The site on this YdhG-like domain-containing protein from Alphaproteobacteria posed a mixed chemical problem. A helix bearing an aspartate and a histidine lay near a loop tryptophan and several lysines and arginines, so an antibody Fv had to accommodate nonpolar surface and charges of both signs. All structures were computed, and every effect on binding was a prediction drawn from the modelled interface, never a measurement.

The target sequence was: MSKAPAPDMAHAIGATAAPDRLREIRALILRTAAEMGIEVTEALKWGQPAFLPPKRDGTTIRLGATPTHAKLFVHCQTTLIDQYRDRFPTEFTYEGNRAVLMPLDQPLNADALAQVIALALTYHRRKRTPK

The starting Fv was: VH: EVQLVQSGAEVKKPGASVKVSCKASGYTSPGLQDYWVRQAPGQGLEWIGEIYIVSRKTNFNEKFKSRATLTVDTSTSTAYLELSSLRSEDTAVYYCARFVQNLYWGQGTLVTVSS VL: DIQMTQSPSSLSASVGDRVTITCKASQNVDDDLAWFQQKPGKAPKGLIYSVSDLWSGVPSRFSGSGSGTDFTLTISSLQPEDFATYYCQQAEKVPNTFGQGTKVEIK

This is the structural model for those sequences.
């Protein structure tokens, strides 16, 4: 399944504004990584739940929440948010080049989010793959 | 308002130990992680170690690992750094920092080690 | 240990200037890079985490960029309260090393 979680990951998720939703998203990240054969390390980065693929393969995913939205953060120097806007123009809203926003008052769009996750976990791998 | 208040300045002789406290207030959760950093006079910042507040798991700069102990008392929201076998080069201001929803810093504790 | 090297070591600038400070890591630190401000006799203050994310309460004139080993802190229009020493820090690998600092002085 997944590697052992970072110290206090469950506590950190529980301390967010949307603990149940972030647990759901965490499970999806770990399942998506496993299906792709990508080994993800869980960590707390600057107090945020973080999911680190191998540096050769992808970029770090971080999670956060407000009282109204769950947030999935990607590295602001990637083109991932632009890619997400192109593929999922109505499924999510976006905050700059930083975050995918998911309203808490609607069910999680797990199919679309799994693709968002897969694109982040393979960001560097995809640049190396020809055509 | 979140505040971290550290214990007062200490003067120690070489070979002694010091225990610096860092009391957090102004929020309701236990917090996530504490960091400890020091700064020798006129020098930059040096990372000592960290402790995860719930699990008590620690990571140390190897330089300090044999002499440093980090603890947390969640009932009083107080973190502690204990540094043993003090030397003159341990003279520094010691800072605690805590992640809650933001990163908060204590005011610093001057530890002076002289014979 | 990952060495963090800042450039320049010091600089002089006037209010209103655009200031750029660089930080180079000896190894890839991904996006685990933060910036801190410290005034004499005071604790450090977090400015930026994860390369480009501002901590709450930090003015928008501060920005960060970079990835991997090369990172930049920019102050778009220097204010009187910005004269301080600035440190980068990586948190990719223990120990979470700081750069040596960059002192920004009034011209």
């Amino acid at each position: 399944m997944s590697k052992a979680p970072a110290p206090d990951m469950a506590h950190a998720i529980g301390a967010t504004a949307a603990p149940d939703r972030l647990r759901e998203i965490r499970a999806l990240i770990l399942r998506t990584a496993a299906e792709m054969g990508i080994e993800v390390t869980e960590a707390l980065k600057w107090g945020q739940p973080a999911f680190l693929p191998p540096k050769r393969d992808g970029t770090t995913i971080r999670l956060g929440a407000t009282p109204t939205h769950a947030k999935l953060f990607v590295h602001c120097q990637t083109t991932l948010i632009d890619q997400y806007r192109d593929r999922f123009p109505t499924e999510f809203t976006y905050e700059g080049n930083r975050a995918v926003l998911m309203p808490l008052d609607q069910p999680l769009n797990a199919d679309a989010l799994a693709q968002v996750i897969a694109l982040a976990l393979t960001y560097h791998r995809r640049k190396r793959t020809p055509k | 308002e979140v505040q971290l208040v550290q214990s007062g300045a200490e003067v120690k002789k070489p070979g002694a130990s010091v225990k610096v406290s860092c009391k957090a207030s102004g929020y309701t959760s236990p917090g996530l992680q504490d960091y400890w950093v020091r700064q020798a006079p006129g020098q930059g910042l040096e990372w000592i170690g960290e402790i995860y507040i719930v699990s008590r798991k620690t990571n140390f700069n190897e330089k300090f690992k044999s002499r440093a102990t980090l603890t947390v008392d969640t009932s009083t929201s107080t973190a502690y750094l204990e540094l043993s076998s003090l030397r003159s080069e341990d003279t520094a201001v010691y800072y605690c920092a805590r992640f809650v929803q933001n990163l908060y810093w204590g005011q610093g504790t001057l530890v002076t080690v002289s014979s | 240990d990952i060495q963090m090297t800042q450039s320049p070591s010091s600089l002089s600038a006037s209010v209103g200037d655009r200031v750029t400070i660089t930080c180079k890591a000896s190894q890839n630190v991904d996006d685990d890079l933060a910036w801190f401000q410290q005034k004499p006799g005071k604790a450090p203050k977090g400015l930026i985490y994860s390369v480009s994310d501002l901590w709450s309460g930090v003015p928008s004139r501060f920005s960060g960029s970079g990835s991997g080993t090369d990172f930049t802190l920019t102050i778009s229009s220097l204010q009187p309260e910005d004269f301080a020493t600035y440190y980068c820090q990586q948190a990719e690998k223990v120990p979470n090393t700081f750069g040596q600092g960059t002192k920004v002085e009034i011209k």

Numbering ran sequentially along each chain. Binder residues are prefixed HC (heavy chain) or LC (light chain), and unprefixed residues belong to the target. Each step was made on the template, the best design up to that point.

The first step combined HC Pro30Ser, HC Ser55Pro and HC Phe99Tyr. The original residues, respectively, rested on His11, hydrogen-bonded to Asp8 and lay against Trp46 and Gly47. Once the swaps were made, the predicted interaction was essentially preserved, and the template stayed. HC Ser30 only grazed His11, while HC Tyr99 kept its partners. HC Pro55 traded the Asp8 bonds for contact with Pro7, which may have compensated.

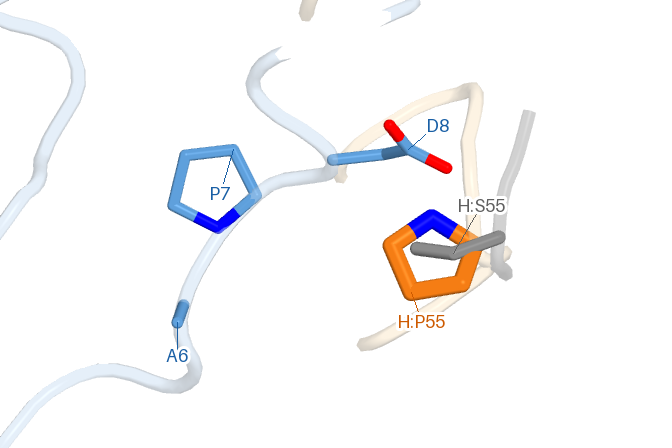
HC Ser55Pro beside Pro7 and Asp8, with the old side chain gray, the new one orange and target residues blue. Dashes in these pictures mark polar contacts in a single prediction; only those that persist from model to model count as bonds in the text.

Next came HC Leu32Trp and HC Tyr52Asp. The leucine had touched Ala12 and Gly47, and the tyrosine Pro7, Asp8 and Leu44. The computed verdict was a severely impaired binder. The complex could not be placed reliably, leaving no contacts to interpret, although exchanging a ring for a carboxylate near Asp8 could have introduced repulsion.

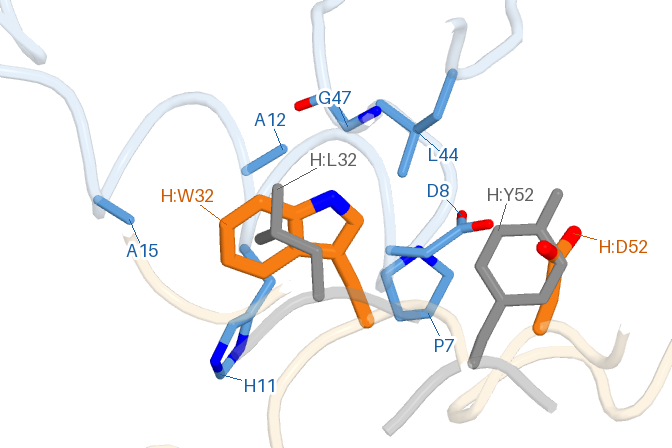
HC Leu32Trp and HC Tyr52Asp with Asp8, Ala12, Leu44 and Gly47.

LC Asn28Glu and LC Asp31Thr altered residues that brushed Lys55 and leaned on His75, respectively. With these swaps, the Fv was expected to bind less tightly. Both contacts persisted, while Trp46 exchanged LC Ala91 for LC Phe36 as a neighbour. These shifts offered no clear explanation.

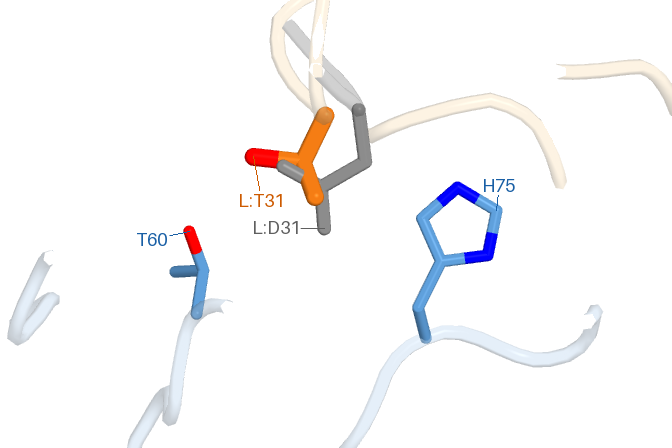
LC Asp31Thr near Thr60 and His75.

The following step paired HC Leu32Tyr, at the contact with Ala12 and Gly47, with LC Val51Ala, where the valine had no stable partner. Predicted binding improved, and the variant became the template. HC Tyr32 additionally reached His11 and Ala15, and HC Tyr52 shifted from Pro7 towards Ala4 and Pro5. Since LC Ala51 also lacked a steady contact, fuller coverage of the helix by the new ring was the likelier cause, though it was not tested alone.

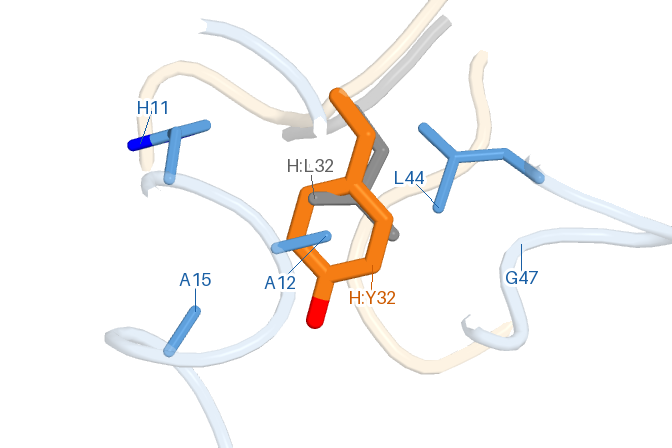
HC Leu32Tyr among His11, Ala12, Ala15 and Gly47.

HC Tyr52Trp and HC Phe99Tyr enlarged two rings, one lying against Ala4, Pro5, Asp8 and Leu44, the other against Trp46 and Gly47. Modelled with the target, the variant appeared a weaker binder and was dropped. HC Trp52 found no additional partner, and HC Tyr99 lost Gly47. Because HC Tyr99 had been tolerated earlier, the bulkier indole or the combination was plausibly responsible.

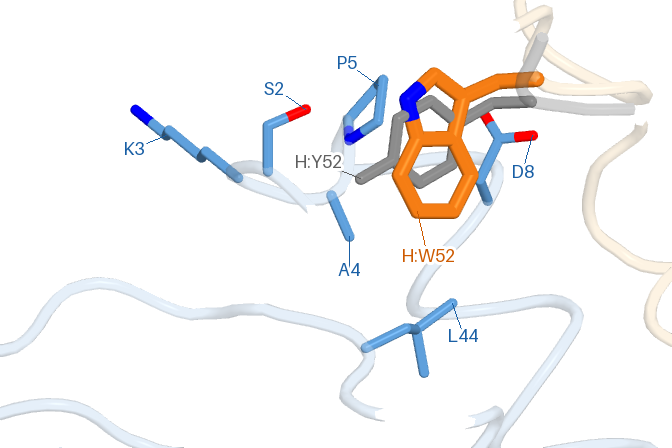
HC Tyr52Trp beside Ala4, Pro5, Asp8 and Leu44.

LC Asp31Gln, LC Asp32Ile and LC Ala34Met were then applied together. The first position touched His75, the second formed a salt bridge with Lys45 and a hydrogen bond to Trp46, and the third abutted Trp46. Once they were made, the predicted interaction was badly undermined. The new side chains kept the same neighbours, but isoleucine could supply neither polar bond. Removing acids from this basic patch was probably costly.

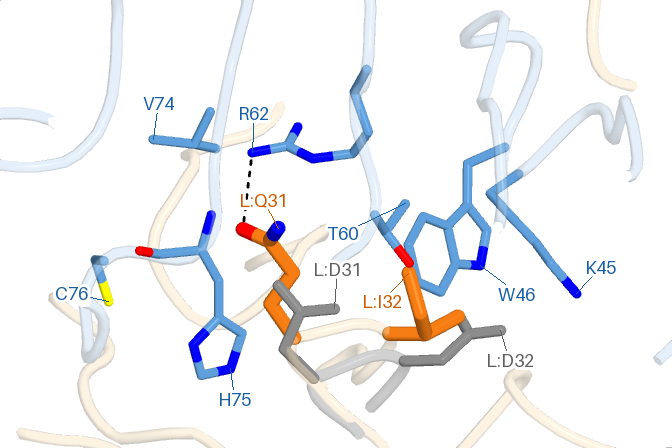
LC Asp31Gln and LC Asp32Ile near Lys45, Trp46 and His75.

HC Gly31Pro replaced a glycine whose backbone hydrogen-bonded to His11, while LC Lys93Leu replaced a lysine that skimmed Met1. The prediction was of an impaired binder. Both contacts survived and HC Pro30 reached Ala15, but HC Gln101 lost its hydrogen bond to the Ala15 backbone. The rigid proline may have altered how the loops met the helix.

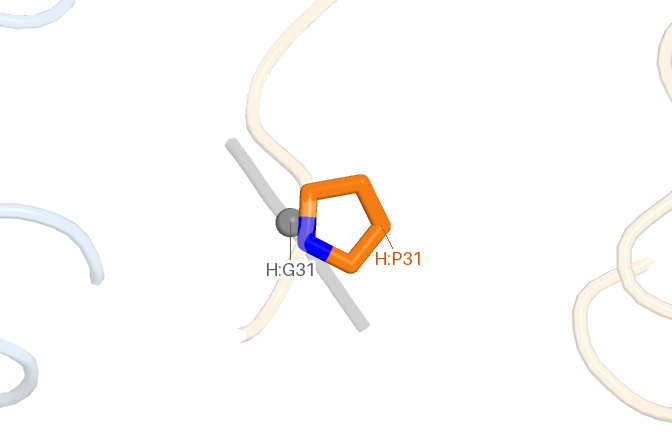
HC Gly31Pro, with no target residue close enough to be drawn.

HC Pro30Asp and LC Ser50Leu changed a residue resting on His11 and one joined to Arg98 by a backbone hydrogen bond. With this pair, looser binding was expected. HC Asp30 still touched His11, whereas LC Leu50 lay against Trp46 and Arg62 without the Arg98 bond. Nonpolar bulk seemed a poor substitute for a polar link among arginines.

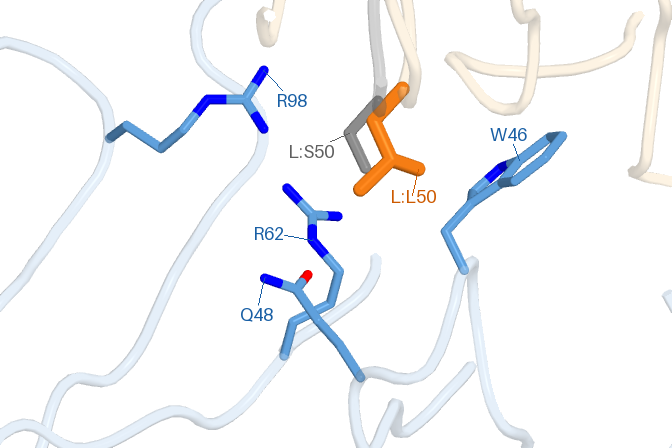
LC Ser50Leu with Trp46, Arg62 and Arg98.

HC Tyr52Asp and HC Phe99Glu put acids in place of the ring covering Ala4, Pro5, Asp8 and Leu44 and the ring meeting Trp46 and Gly47. Predicted binding suffered greatly, and no dependable arrangement of the complex emerged. HC Asp52 was common to this and the earlier such result, which cast suspicion on it, although burying a glutamate against Trp46 could also have been unfavourable.

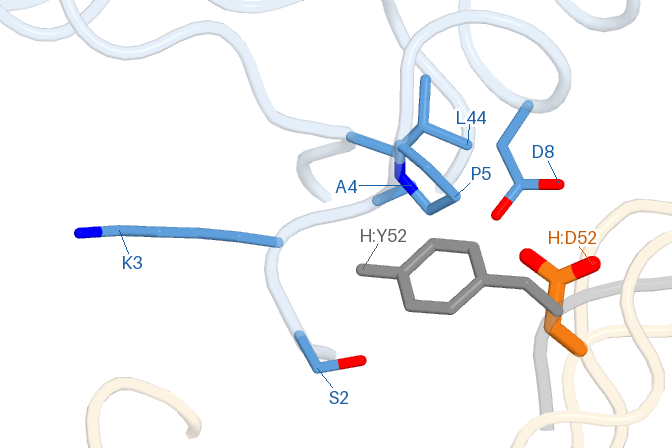
HC Tyr52Asp near Pro5, Asp8 and Leu44.

HC Val100Asp and LC Ser52Gln concerned more peripheral residues: the valine made no lasting contact, and the serine grazed Cys76 and Arg98. In the modelled complex, the variant seemed a stronger binder, and it became the template. LC Gln52 settled against Cys76 and Arg98, HC Asp100 had no steady partner, and LC Asp32 lost its hydrogen bond to Trp46. Glutamine's longer reach may have helped, as might extra negative charge facing a basic target.

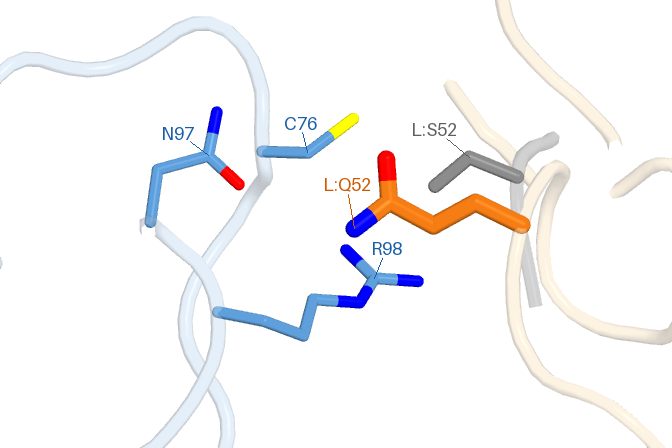
LC Ser52Gln beside Cys76 and Arg98.

HC Ile53Tyr, LC Asp32Tyr and LC Glu92Leu followed. The isoleucine's backbone bonded to Asp8, both acids paired with Lys45, and the glutamate also engaged Lys55 and Met1. Once these swaps were made, the computed interaction was undermined. The Asp8 bond remained, and LC Tyr32 spread over Lys45, Trp46 and Leu52, hydrogen-bonding to Thr60 and Arg62. However, the lysine salt bridges vanished, and Arg62 switched from LC Asp53 to LC Asp31. Broader contact apparently did not repay the lost charge pairing.

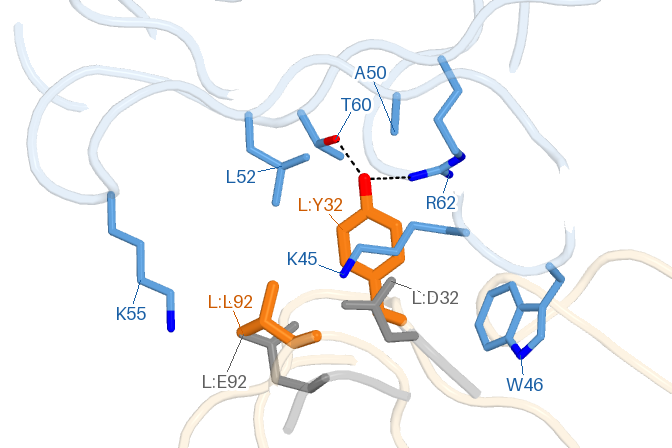
LC Asp32Tyr and LC Glu92Leu among Lys45, Trp46, Lys55, Thr60 and Arg62.

Another step joined HC Ser55Pro, HC Lys57Arg and LC Asp31Thr. The serine and lysine had touched Pro5, the serine also bonding to Asp8, and the aspartate had met His75. The modelled verdict was a greatly impaired binder, with no trustworthy placement on the target. The cause was unclear, since HC Pro55 had been tolerated on the starting template, while LC Thr31 had accompanied a milder decline.

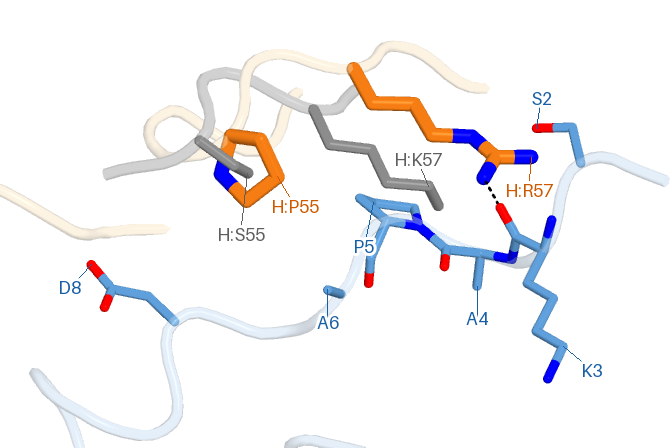
HC Ser55Pro and HC Lys57Arg near Pro5 and Asp8.

HC Phe99Leu, LC Asp30Asn and LC Glu92Leu replaced, respectively, the ring against Trp46 and Gly47, an acid lightly touching Thr60 and His75, and the partner of Met1, Lys45 and Lys55. With them, the Fv was expected to bind less tightly. HC Leu99 lost Gly47, LC Asn30 remained marginal, LC Leu92 touched only Met1, and HC Ile53 released Asp8. The forfeited salt bridges again offered a plausible reason.

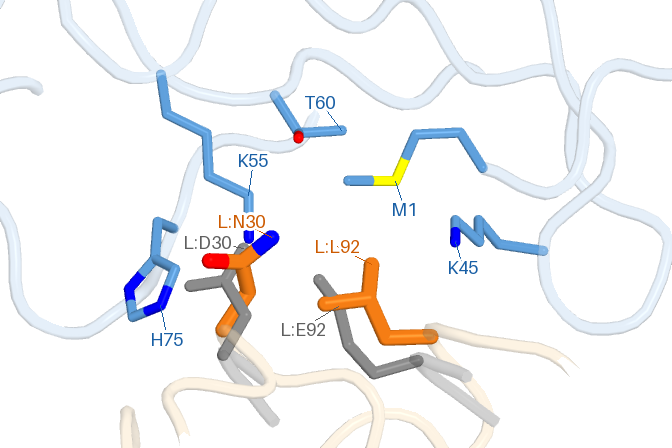
LC Glu92Leu and LC Asp30Asn with Met1, Lys45, Lys55 and His75.

HC Phe99Gln was then combined with LC Leu33Gln and the reversion LC Ala51Val. The phenylalanine had met Trp46 and Gly47, the leucine had grazed Trp46, and the alanine had no steady partner. Predicted binding improved, and this variant became the template. HC Gln99 held both Trp46 and Gly47, LC Gln33 stayed peripheral, and LC Val51 now reached Cys76. LC Ser50 gained contact with Trp46 and a hydrogen bond to Arg62, and HC Tyr32 regained His11. The benefit may have come from closer seating overall and could not be assigned to one swap.

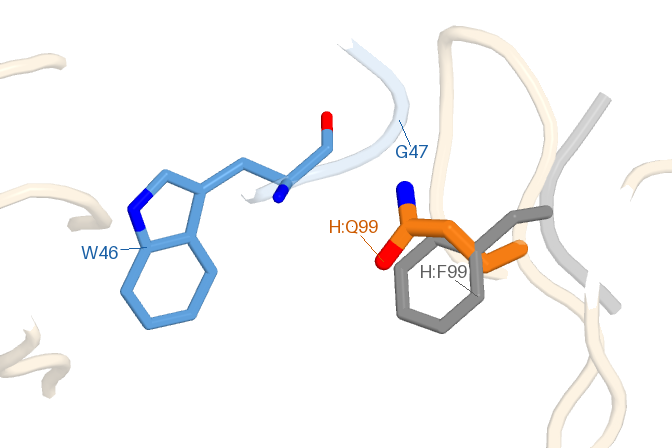
HC Phe99Gln beside Trp46 and Gly47.

HC Pro30Phe and HC Tyr52Arg changed the proline on His11 and the ring against Ala4, Pro5, Asp8 and Leu44. Modelled with the target, the variant appeared a far weaker binder. HC Arg52 formed a salt bridge with Asp8 but abandoned the other partners, HC Phe30 scarcely reached His11, and HC Tyr32 left the helix for Leu44. The new charge pair seemingly could not offset so much lost surface.

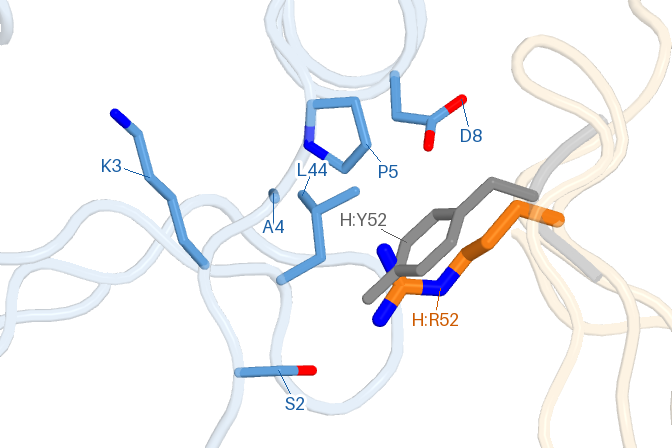
HC Tyr52Arg near Ala4, Pro5, Asp8 and Leu44.

The best design therefore carried HC Leu32Tyr, HC Phe99Gln, HC Val100Asp, LC Leu33Gln and LC Ser52Gln. Its interface was modelled with confidence, and it was predicted to bind far better than the starting Fv.

Its sequence was: VH: EVQLVQSGAEVKKPGASVKVSCKASGYTSPGYQDYWVRQAPGQGLEWIGEIYIVSRKTNFNEKFKSRATLTVDTSTSTAYLELSSLRSEDTAVYYCARQDQNLYWGQGTLVTVSS VL: DIQMTQSPSSLSASVGDRVTITCKASQNVDDDQAWFQQKPGKAPKGLIYSVQDLWSGVPSRFSGSGSGTDFTLTISSLQPEDFATYYCQQAEKVPNTFGQGTKVEIK

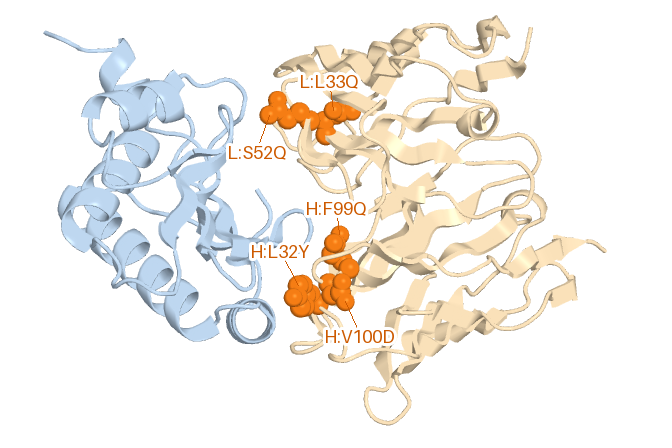
The whole final complex, with the target pale blue, the binder pale orange and side chains differing from the start as orange spheres.

Although swaps were always tested in groups, the predictions favoured a consistent chemistry. On the helical side, they favoured tyrosine at HC 32, covering His11, Ala12 and Ala15, and at HC 52, against Ala4, Pro5, Asp8 and Leu44, with HC 53 to 55 hydrogen-bonding to Asp8. Trp46 was enclosed by LC Ala34, LC Tyr49, LC Trp55 and LC Ala91, and by HC 99, where a neutral side chain that also reached Gly47 fared best. The basic patch suited acids, with LC Asp32 facing Lys45, LC Glu92 facing Lys55, LC Asp31 facing Arg98 and LC Asp53 facing both Arg62 and Arg98. Nearby, a small polar residue at LC 50 and glutamine at LC 52 were preferred. The changes to avoid, on these predictions, were charge or extra bulk at HC 52, proline at HC 31, and the exchange of light-chain acids for uncharged side chains, even those that touched more of the target.